# Editing a nanobody against a small ubiquitin-related modifier

The target, a small ubiquitin-related modifier (SUMO): MGDDNAPKEKNNEPINLTVHGQDGSVIHFKIKRTTPFKKLMNAYCQRLGLTLSNVRFTCDGEHVQYEDTPESLDLHDNDTIEVFQTQTGGI

The starting binder, a nanobody: QLQLVESGGGLVQAGGSLRLSCTASGSITGAGWFRQGPGKEREFVAYINLVGGSTYYADSVKGRFTISRDNAKNTLYLQMNSLKSEDTAVYYCAAEDADNPDTDMVWGKGTRVTVSS

Predicted structure:
């Protein structure tokens, strides 16, 4: 779609991301390329009753930061994010 | 637009059982139950991923509550057993819209559950 165009507007077209848990669970998100991953991370944890500090999100093995966006990580439609339990000892 | 309708709330004595229902007006890929007690923040109760059927529970309800679904009726259930006074809350159903999966779930209006001594 029009990749030779320089749109005046942001890349607002949503992309589908798949979030994979260690337990084999899969949660689908459709977010804008400019949406901070803070929103996705919080939503994932809220849906599964997880505590954000106890999990780590990665994409291709790289840590996903709160302020990252699909655009900043150069993610494409149907890309995968993986979620791991951290051993923080945050008892 | 996806809409969720909860039912089944009411007054029940401690130790009793109650089953909540949540009927969805459209296709969903996952859904859960959340609750808000008097003067408290809303908290997670249970979730079911309708793709694959994985279930998740808050520690406070494990072994007492069971989330389940009836795909033919597009309805999910929360079976609540061994109810305690601290289970008193407004219970909300929330679901992921299969046609528009985003970070926000769709929420029902809630059904009130009161557990008396």
């Amino acid at each position: 779609m029009g990749d030779d165009n320089a749109p005046k507007e942001k890349n607002n077209e949503p992309i589908n991301l798949t979030v994979h848990g260690q337990d084999g669970s899969v949660i689908h998100f459709k977010i804008k390329r400019t949406t901070p991953f803070k929103k996705l991370m919080n939503a994932y944890c809220q849906r599964l009753g997880l505590t954000l500090s106890n999990v780590r999100f990665t994409c291709d093995g790289e840590h996903v930061q709160y302020e990252d966006t699909p655009e900043s990580l150069d993610l494409h439609d149907n890309d995968t994010i993986e979620v791991f339990q951290t051993q923080t000892g945050g008892i | 637009q996806l809409q969720l309708v909860e039912s089944g709330g009411g007054l029940v004595q401690a130790g009793g059982s109650l089953r909540l229902s949540c009927t969805a007006s459209g296709s969903i890929t996952g859904a859960g139950w959340f609750r808000q007690g008097p003067g408290k923040e809303r908290e997670f109760v249970a979730y079911i991923n309708l793709v694959g059927g994985s279930t998740y529970y808050a520690d406070s309800v494990k072994g007492r509550f069971t989330i389940s679904r009836d795909n033919a009726k597009n309805t999910l259930y929360l079976q609540m057993n061994s109810l305690k006074s601290e289970d008193t809350a407004v219970y909300y159903c929330a679901a992921e819209d299969a046609d528009n999966p985003d970070t926000d779930m769709v929420w029902g209006k809630g059904t009130r559950v009161t557990v008396s001594s």

The site on the target spans a strand, from Ser25 to Ile31, and a neighbouring helix that carries Lys39, Leu40, Ala43, Gln46, Arg47 and Leu48. Target loop residues, including Pro14, Lys32 and Thr35, border it. Numbering is sequential along each chain and follows no antibody scheme.

All structures and outcomes here come from a structural model, so they are plausible predictions that no experiment has checked. Each candidate is made by editing the running best, which at first is the starting nanobody.

## CDR3 and the target helix

Q: What comes of Glu96→Asp/Pro101→Gly, both in CDR3, the binder's third variable loop?

A: This candidate scores above the start and becomes the running best. The starting nanobody has no reliable placement on the target, whereas this one settles with its Asp96 in a salt bridge to target Arg47. Binder Gly101 only grazes target Lys30, Ile31, Lys32 and Thr35. The shorter acid may suit the arginine, or losing proline may free the loop, but the two effects cannot be separated.

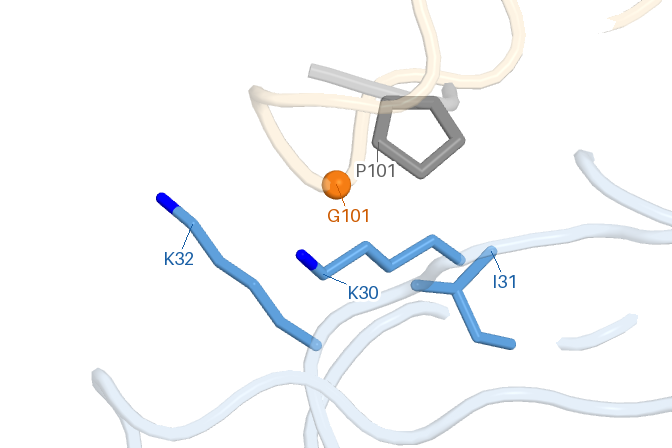
Pro101→Gly near target Lys30, Ile31 and Lys32, with the old binder laid onto the new pose (old side chain gray, new orange, target residues blue). The close-ups each come from a single predicted structure, whose polar contacts are dashed; the description keeps to bonds found in a majority of the models.

Q: How does Asp96→His fare in the same loop?

A: It is a large predicted loss. Binder Asp96 pairs with target Arg47, and with histidine there the model cannot place the nanobody with confidence. A bulkier, mostly neutral ring is probably a poor substitute for a negative charge beside arginine.

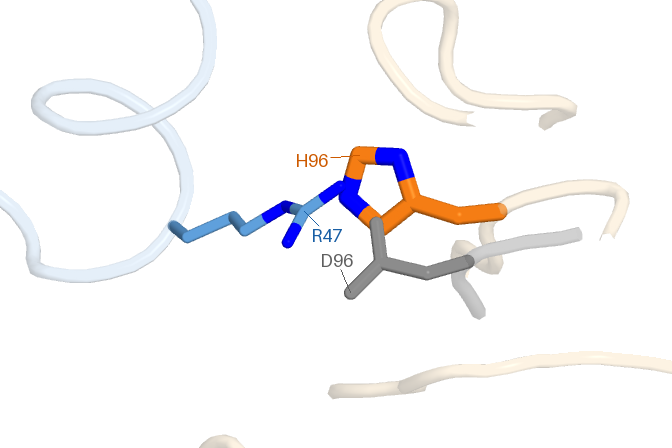
Asp96→His with target Arg47.

## CDR2, the strand and the adjoining helix

Q: What does Val51→Ile/Gly52→Val do in the binder's CDR2?

A: The pair is predicted to be beneficial and is carried forward. Binder Ile51 rests against target His28, as valine did, while binder Val52 brushes that histidine where glycine had no lasting contact. Extra nonpolar surface may help, though such small contact changes do not fully explain the gain.

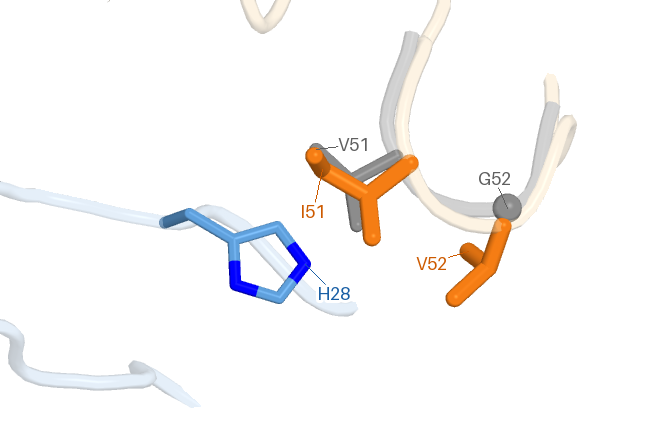
Val51→Ile/Gly52→Val with target His28.

Q: And Asn49→His, earlier in CDR2?

A: It scores far below the running best. Binder Asn49 hydrogen-bonds to target His28 and to the backbone of target Val26, but the histidine variant has no dependable pose. The ring may be too large for a position that approaches the strand so closely.

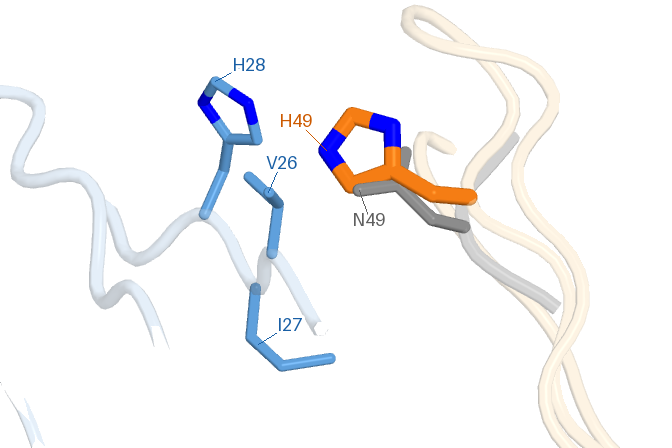
Asn49→His with target Val26, Ile27 and His28.

Q: What happens with Val52→Gly/Asp96→Glu, which restores starting residues in CDR2 and CDR3?

A: The candidate underperforms badly in silico. The light touch of binder Val52 on target His28 and the salt bridge from binder Asp96 to target Arg47 give way to an uncertain placement. An earlier running best tolerates glycine at 52, so suspicion falls on glutamate, which keeps the charge but holds it farther out. That edit is not tested alone, however.

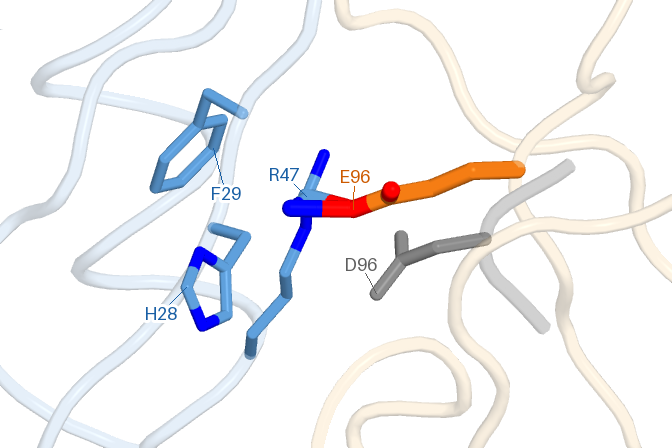
Asp96→Glu with target His28, Phe29 and Arg47.

Q: How does Asn49→Asp compare, back in CDR2?

A: It is superior by the score and becomes the running best. Binder Asp49 keeps the hydrogen bond to target His28, exchanges the backbone bond at target Val26 for one at His28, and lies against target Ile27 and His28. Aspartate is about the size of asparagine but is a stronger hydrogen-bond acceptor. Together with the histidine result, this suggests a preference for a compact acceptor.

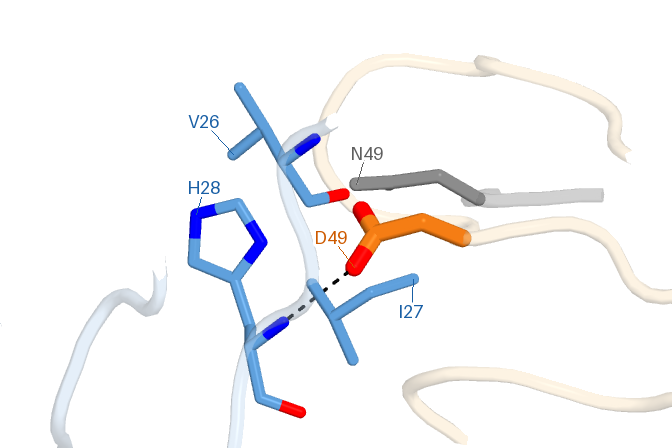
Asn49→Asp with target Val26, Ile27 and His28.

Q: What is the effect of Ile51→Ser/Tyr56→Thr, within CDR2 and at its far edge?

A: The result is a predicted loss. Binder Ser51 still meets target His28 and adds a hydrogen bond to it. Binder Tyr56, though, covers target Ser25, Ile27 and Leu48 and bonds to the target's Val26 backbone, and threonine retains only the Leu48 contact. Binder Ser54 picks up the bond to that backbone. The new polar contacts seem not to repay the lost aromatic packing, although either edit could contribute.

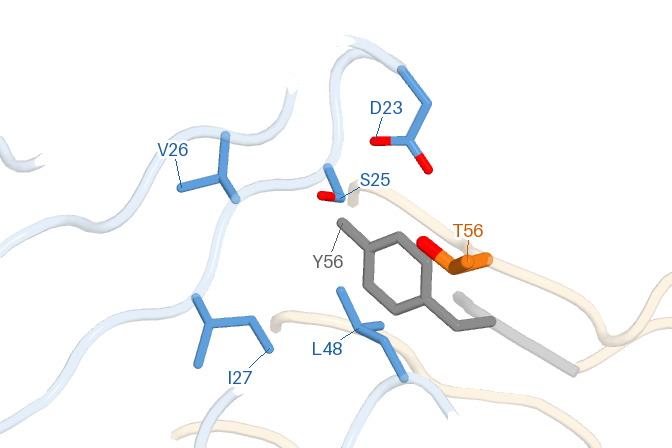
Tyr56→Thr with target Asp23, Ser25, Val26, Ile27 and Leu48.

## CDR1, CDR3 and the groove between strand and helix

Q: Where does Asp104→Phe/Met105→Glu, late in CDR3, leave the design?

A: It scores far below the running best. Before the edits, binder Asp104 skims target Arg47 and binder Met105 lies along target Gln46 and Arg47. Afterwards, no convincing pose emerges. Shifting the acid along by one position preserves net charge, so the location and shape of these side chains probably matter.

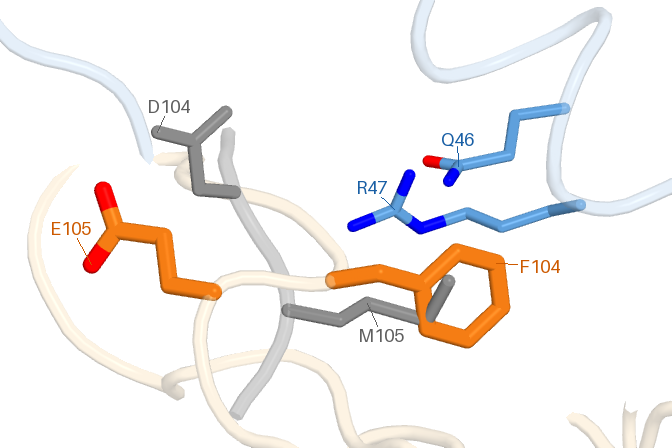
Asp104→Phe/Met105→Glu with target Gln46 and Arg47, the variant laid onto the earlier design's pose.

Q: What about Thr29→Ile/Thr103→Val, in the binder's CDR1 and CDR3?

A: This candidate outperforms the running best in silico and replaces it. Binder Ile29 meets target Phe29, where threonine had no stable partner. Binder Val103 keeps threonine's contacts with target Ile31 and Lys39 and its backbone hydrogen bond to target Arg47. It also trades target Ala43 for Leu40 and pairs backbone to backbone with target Lys30.

Next door, binder Asp102 gains contact with target Lys32, hydrogen-bonding to its backbone and to target Thr35. Both edits replace a hydroxyl with hydrocarbon, which plausibly suits these nonpolar neighbours, but neither can take sole credit.

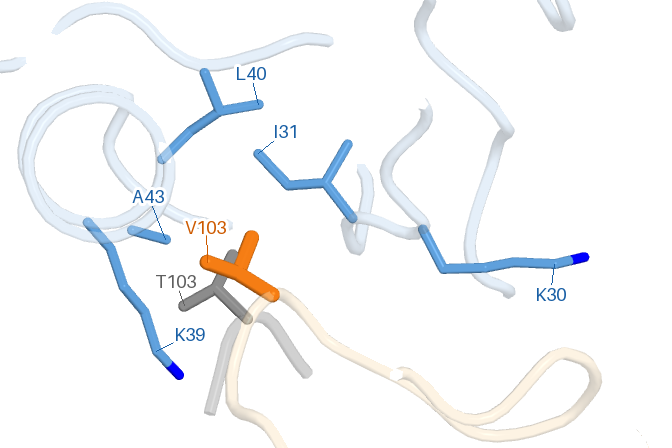
Thr103→Val with target Lys30, Ile31, Lys39, Leu40 and Ala43.

Q: What does Ile28→Leu do in the binder's CDR1?

A: It is predicted to be neutral and is not kept. Neither side chain holds a contact with the target, which may be why the swap matters so little. Elsewhere, binder Phe34 reaches target Arg47 and binder Val103 reaches target Phe29 and Ala43, with no evident benefit.

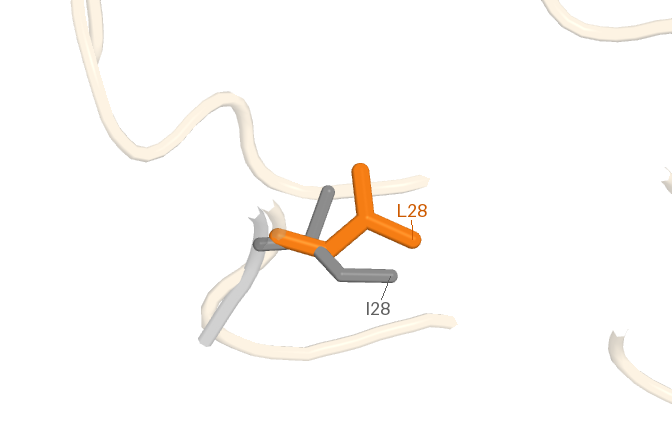
Ile28→Leu, with no target residue close enough to draw.

Q: How does Asn100→Arg fare in the middle of CDR3?

A: It scores about level with the running best, which stays. Binder Arg100 just reaches target Pro14, whereas asparagine has no steady partner. Binder Gly101 gains a backbone bond with target Lys32, and the binder's Val52 and Val103 add packing. Meanwhile, binder Asp102 loses its contacts with target Lys32 and its hydrogen bond to target Thr35, so the changes may cancel.

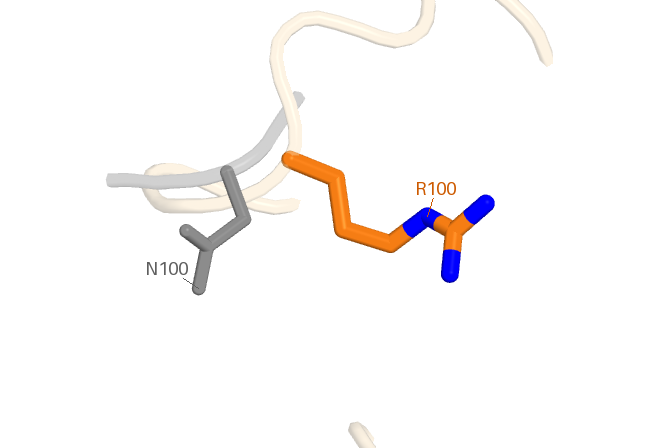
Asn100→Arg, with no target residue near enough to show.

## The CDR2 tip

Q: What follows from Ile51→Val/Val52→Ile, which swaps neighbouring binder side chains?

A: The swap is neutral by the score and is left behind. Binder position 51 still leans on target His28, and binder position 52 on target Val26. This part of the strand appears to accept either arrangement of branched, nonpolar residues.

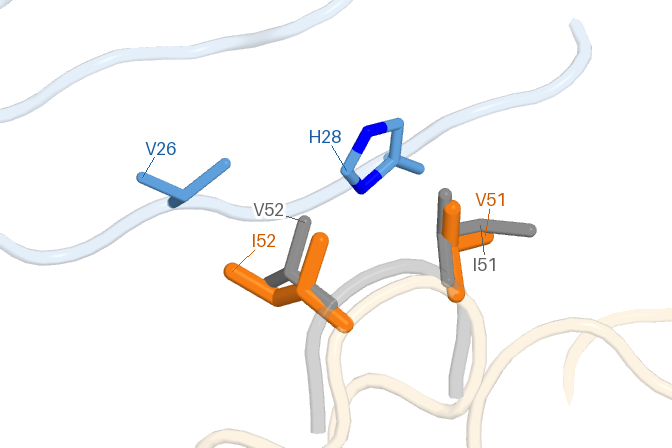
Ile51→Val/Val52→Ile with target Val26 and His28.

## CDR3 along the helix face

Q: What is the outcome of Asp102→Trp/Met105→Gln in CDR3?

A: It is predicted to be strongly deleterious. In the running best, binder Asp102 hydrogen-bonds to the target's Thr35 and Lys32 backbone, and engages target Lys39 through both its own backbone and a salt bridge. Binder Met105 covers target Gln46 and Arg47. The edited nanobody has no trustworthy placement. Tryptophan cannot reproduce the acid's network, a likely cause, though glutamine may share the blame.

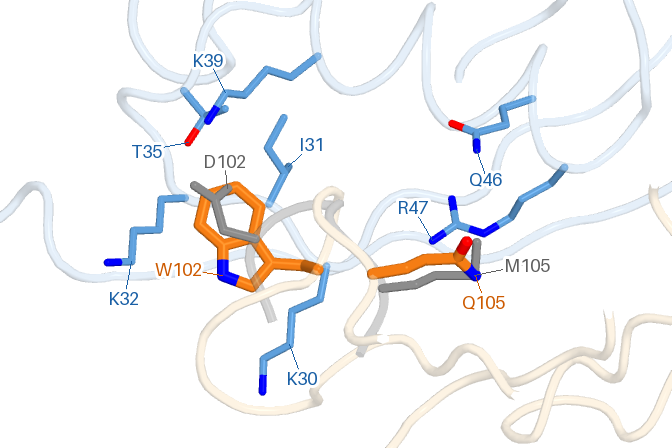
Asp102→Trp/Met105→Gln with target Lys30, Ile31, Lys32, Thr35, Lys39, Gln46 and Arg47.

Q: What does the CDR3 edit Met105→Glu do by itself?

A: It is far inferior by the score. Glutamate hydrogen-bonds to target Gln46 but gives up methionine's packing against target Gln46 and Arg47. Binder Asp102 also loses part of its hold on target Lys32, Thr35 and Lys39. New contacts, including a hydrogen bond from binder Tyr47 to target Arg47, do not compensate.

An acid can look attractive beside arginine, yet this position seems to need nonpolar contact with the target's long side chains. The edit could also account for much of the earlier loss with Asp104→Phe/Met105→Glu.

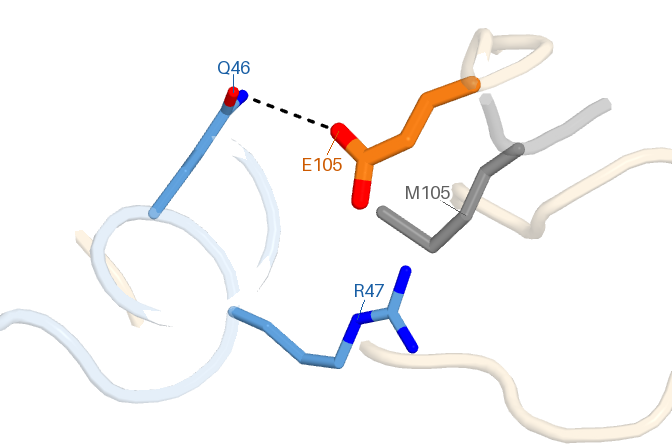
Met105→Glu with target Gln46 and Arg47.

Q: How does the design respond to Ile51→Gln/Val103→Asp, in CDR2 and CDR3?

A: It takes a large predicted loss. Binder Ile51 sits against target His28 and binder Val103 nestles among target Ile31, Lys39 and Leu40, but after the edits the pose is unresolved. Burying a charge beside isoleucine and leucine is probably costly even with a lysine nearby. The contribution of the glutamine is unknown.

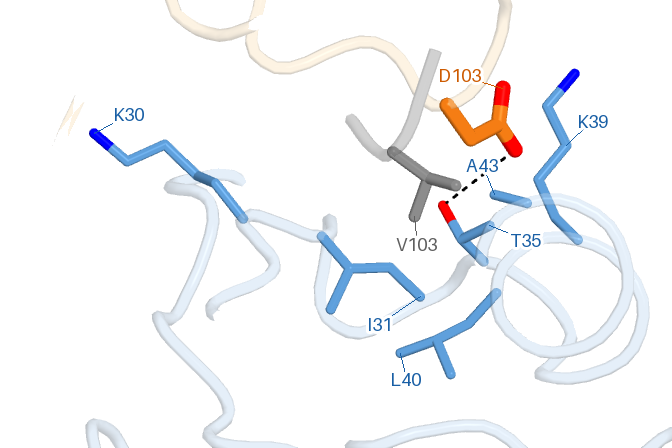
Val103→Asp with target Lys30, Ile31, Thr35, Lys39, Leu40 and Ala43.

Q: What comes of Ile29→Thr/Met105→Pro, in the binder's CDR1 and CDR3?

A: The candidate underperforms the running best by a wide margin in silico. Binder Thr29 lets go of target Phe29, and binder Pro105 only grazes target Arg47, where methionine covers both it and target Gln46. Binder Phe34 shifts from target Gln46 to Arg47. Both edits remove packing and proline also restricts the backbone, so either or both may be responsible.

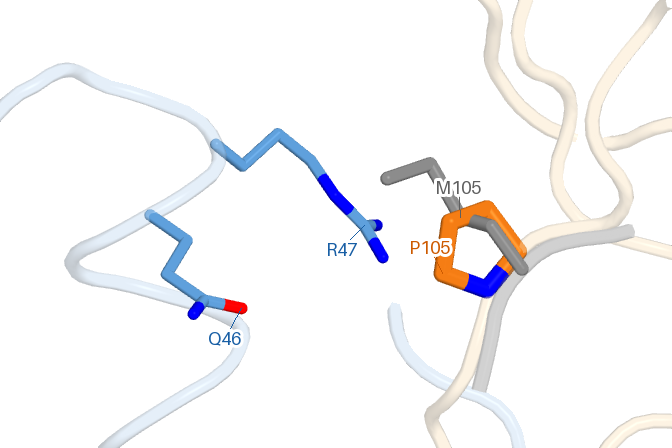
Met105→Pro with target Gln46 and Arg47.

## The whole interface

The overall best carries Thr29→Ile/Asn49→Asp/Val51→Ile/Gly52→Val/Glu96→Asp/Pro101→Gly/Thr103→Val. It scores far above the start, and its interface is predicted with moderate confidence.

Its sequence: QLQLVESGGGLVQAGGSLRLSCTASGSIIGAGWFRQGPGKEREFVAYIDLIVGSTYYADSVKGRFTISRDNAKNTLYLQMNSLKSEDTAVYYCAADDADNGDVDMVWGKGTRVTVSS

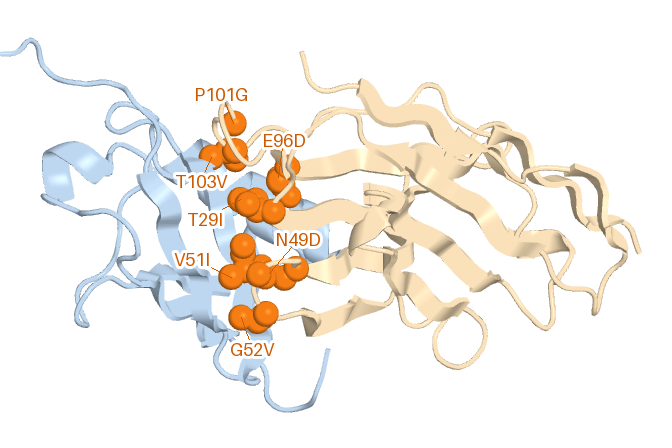
The final complex, with the target pale blue, the binder pale orange and side chains that differ from the start as orange spheres.

Along the target strand, the predictions favor a compact acceptor, aspartate, at binder position 49 to meet target His28. They also lean toward branched nonpolar residues at binder positions 51 and 52, tyrosine at 56 spanning target Ile27 and Leu48, and isoleucine at binder position 29 against target Phe29, though these preferences rest on paired edits.

Along the helix, they favor aspartate at binder positions 96 and 102, facing target Arg47 and Lys39 respectively, with binder Asp104 also pairing with that lysine. Nonpolar residues accompany these acids: binder Val103 in the groove and binder Met105 across target Gln46 and Arg47. The binder's unedited Phe34, Phe44 and Tyr47 add aromatic packing around the end of the helix.

The clearest things to avoid, each isolated by a single edit, are histidine at binder position 49 or 96 and glutamate at 105. Paired edits also caution against a longer acid at 96, a small residue at 56, bulk at 102, charge at 103 and proline at 105. Although the site is rich in positive charge, the predictions favor short acids at particular spots, with nonpolar packing preserved between them.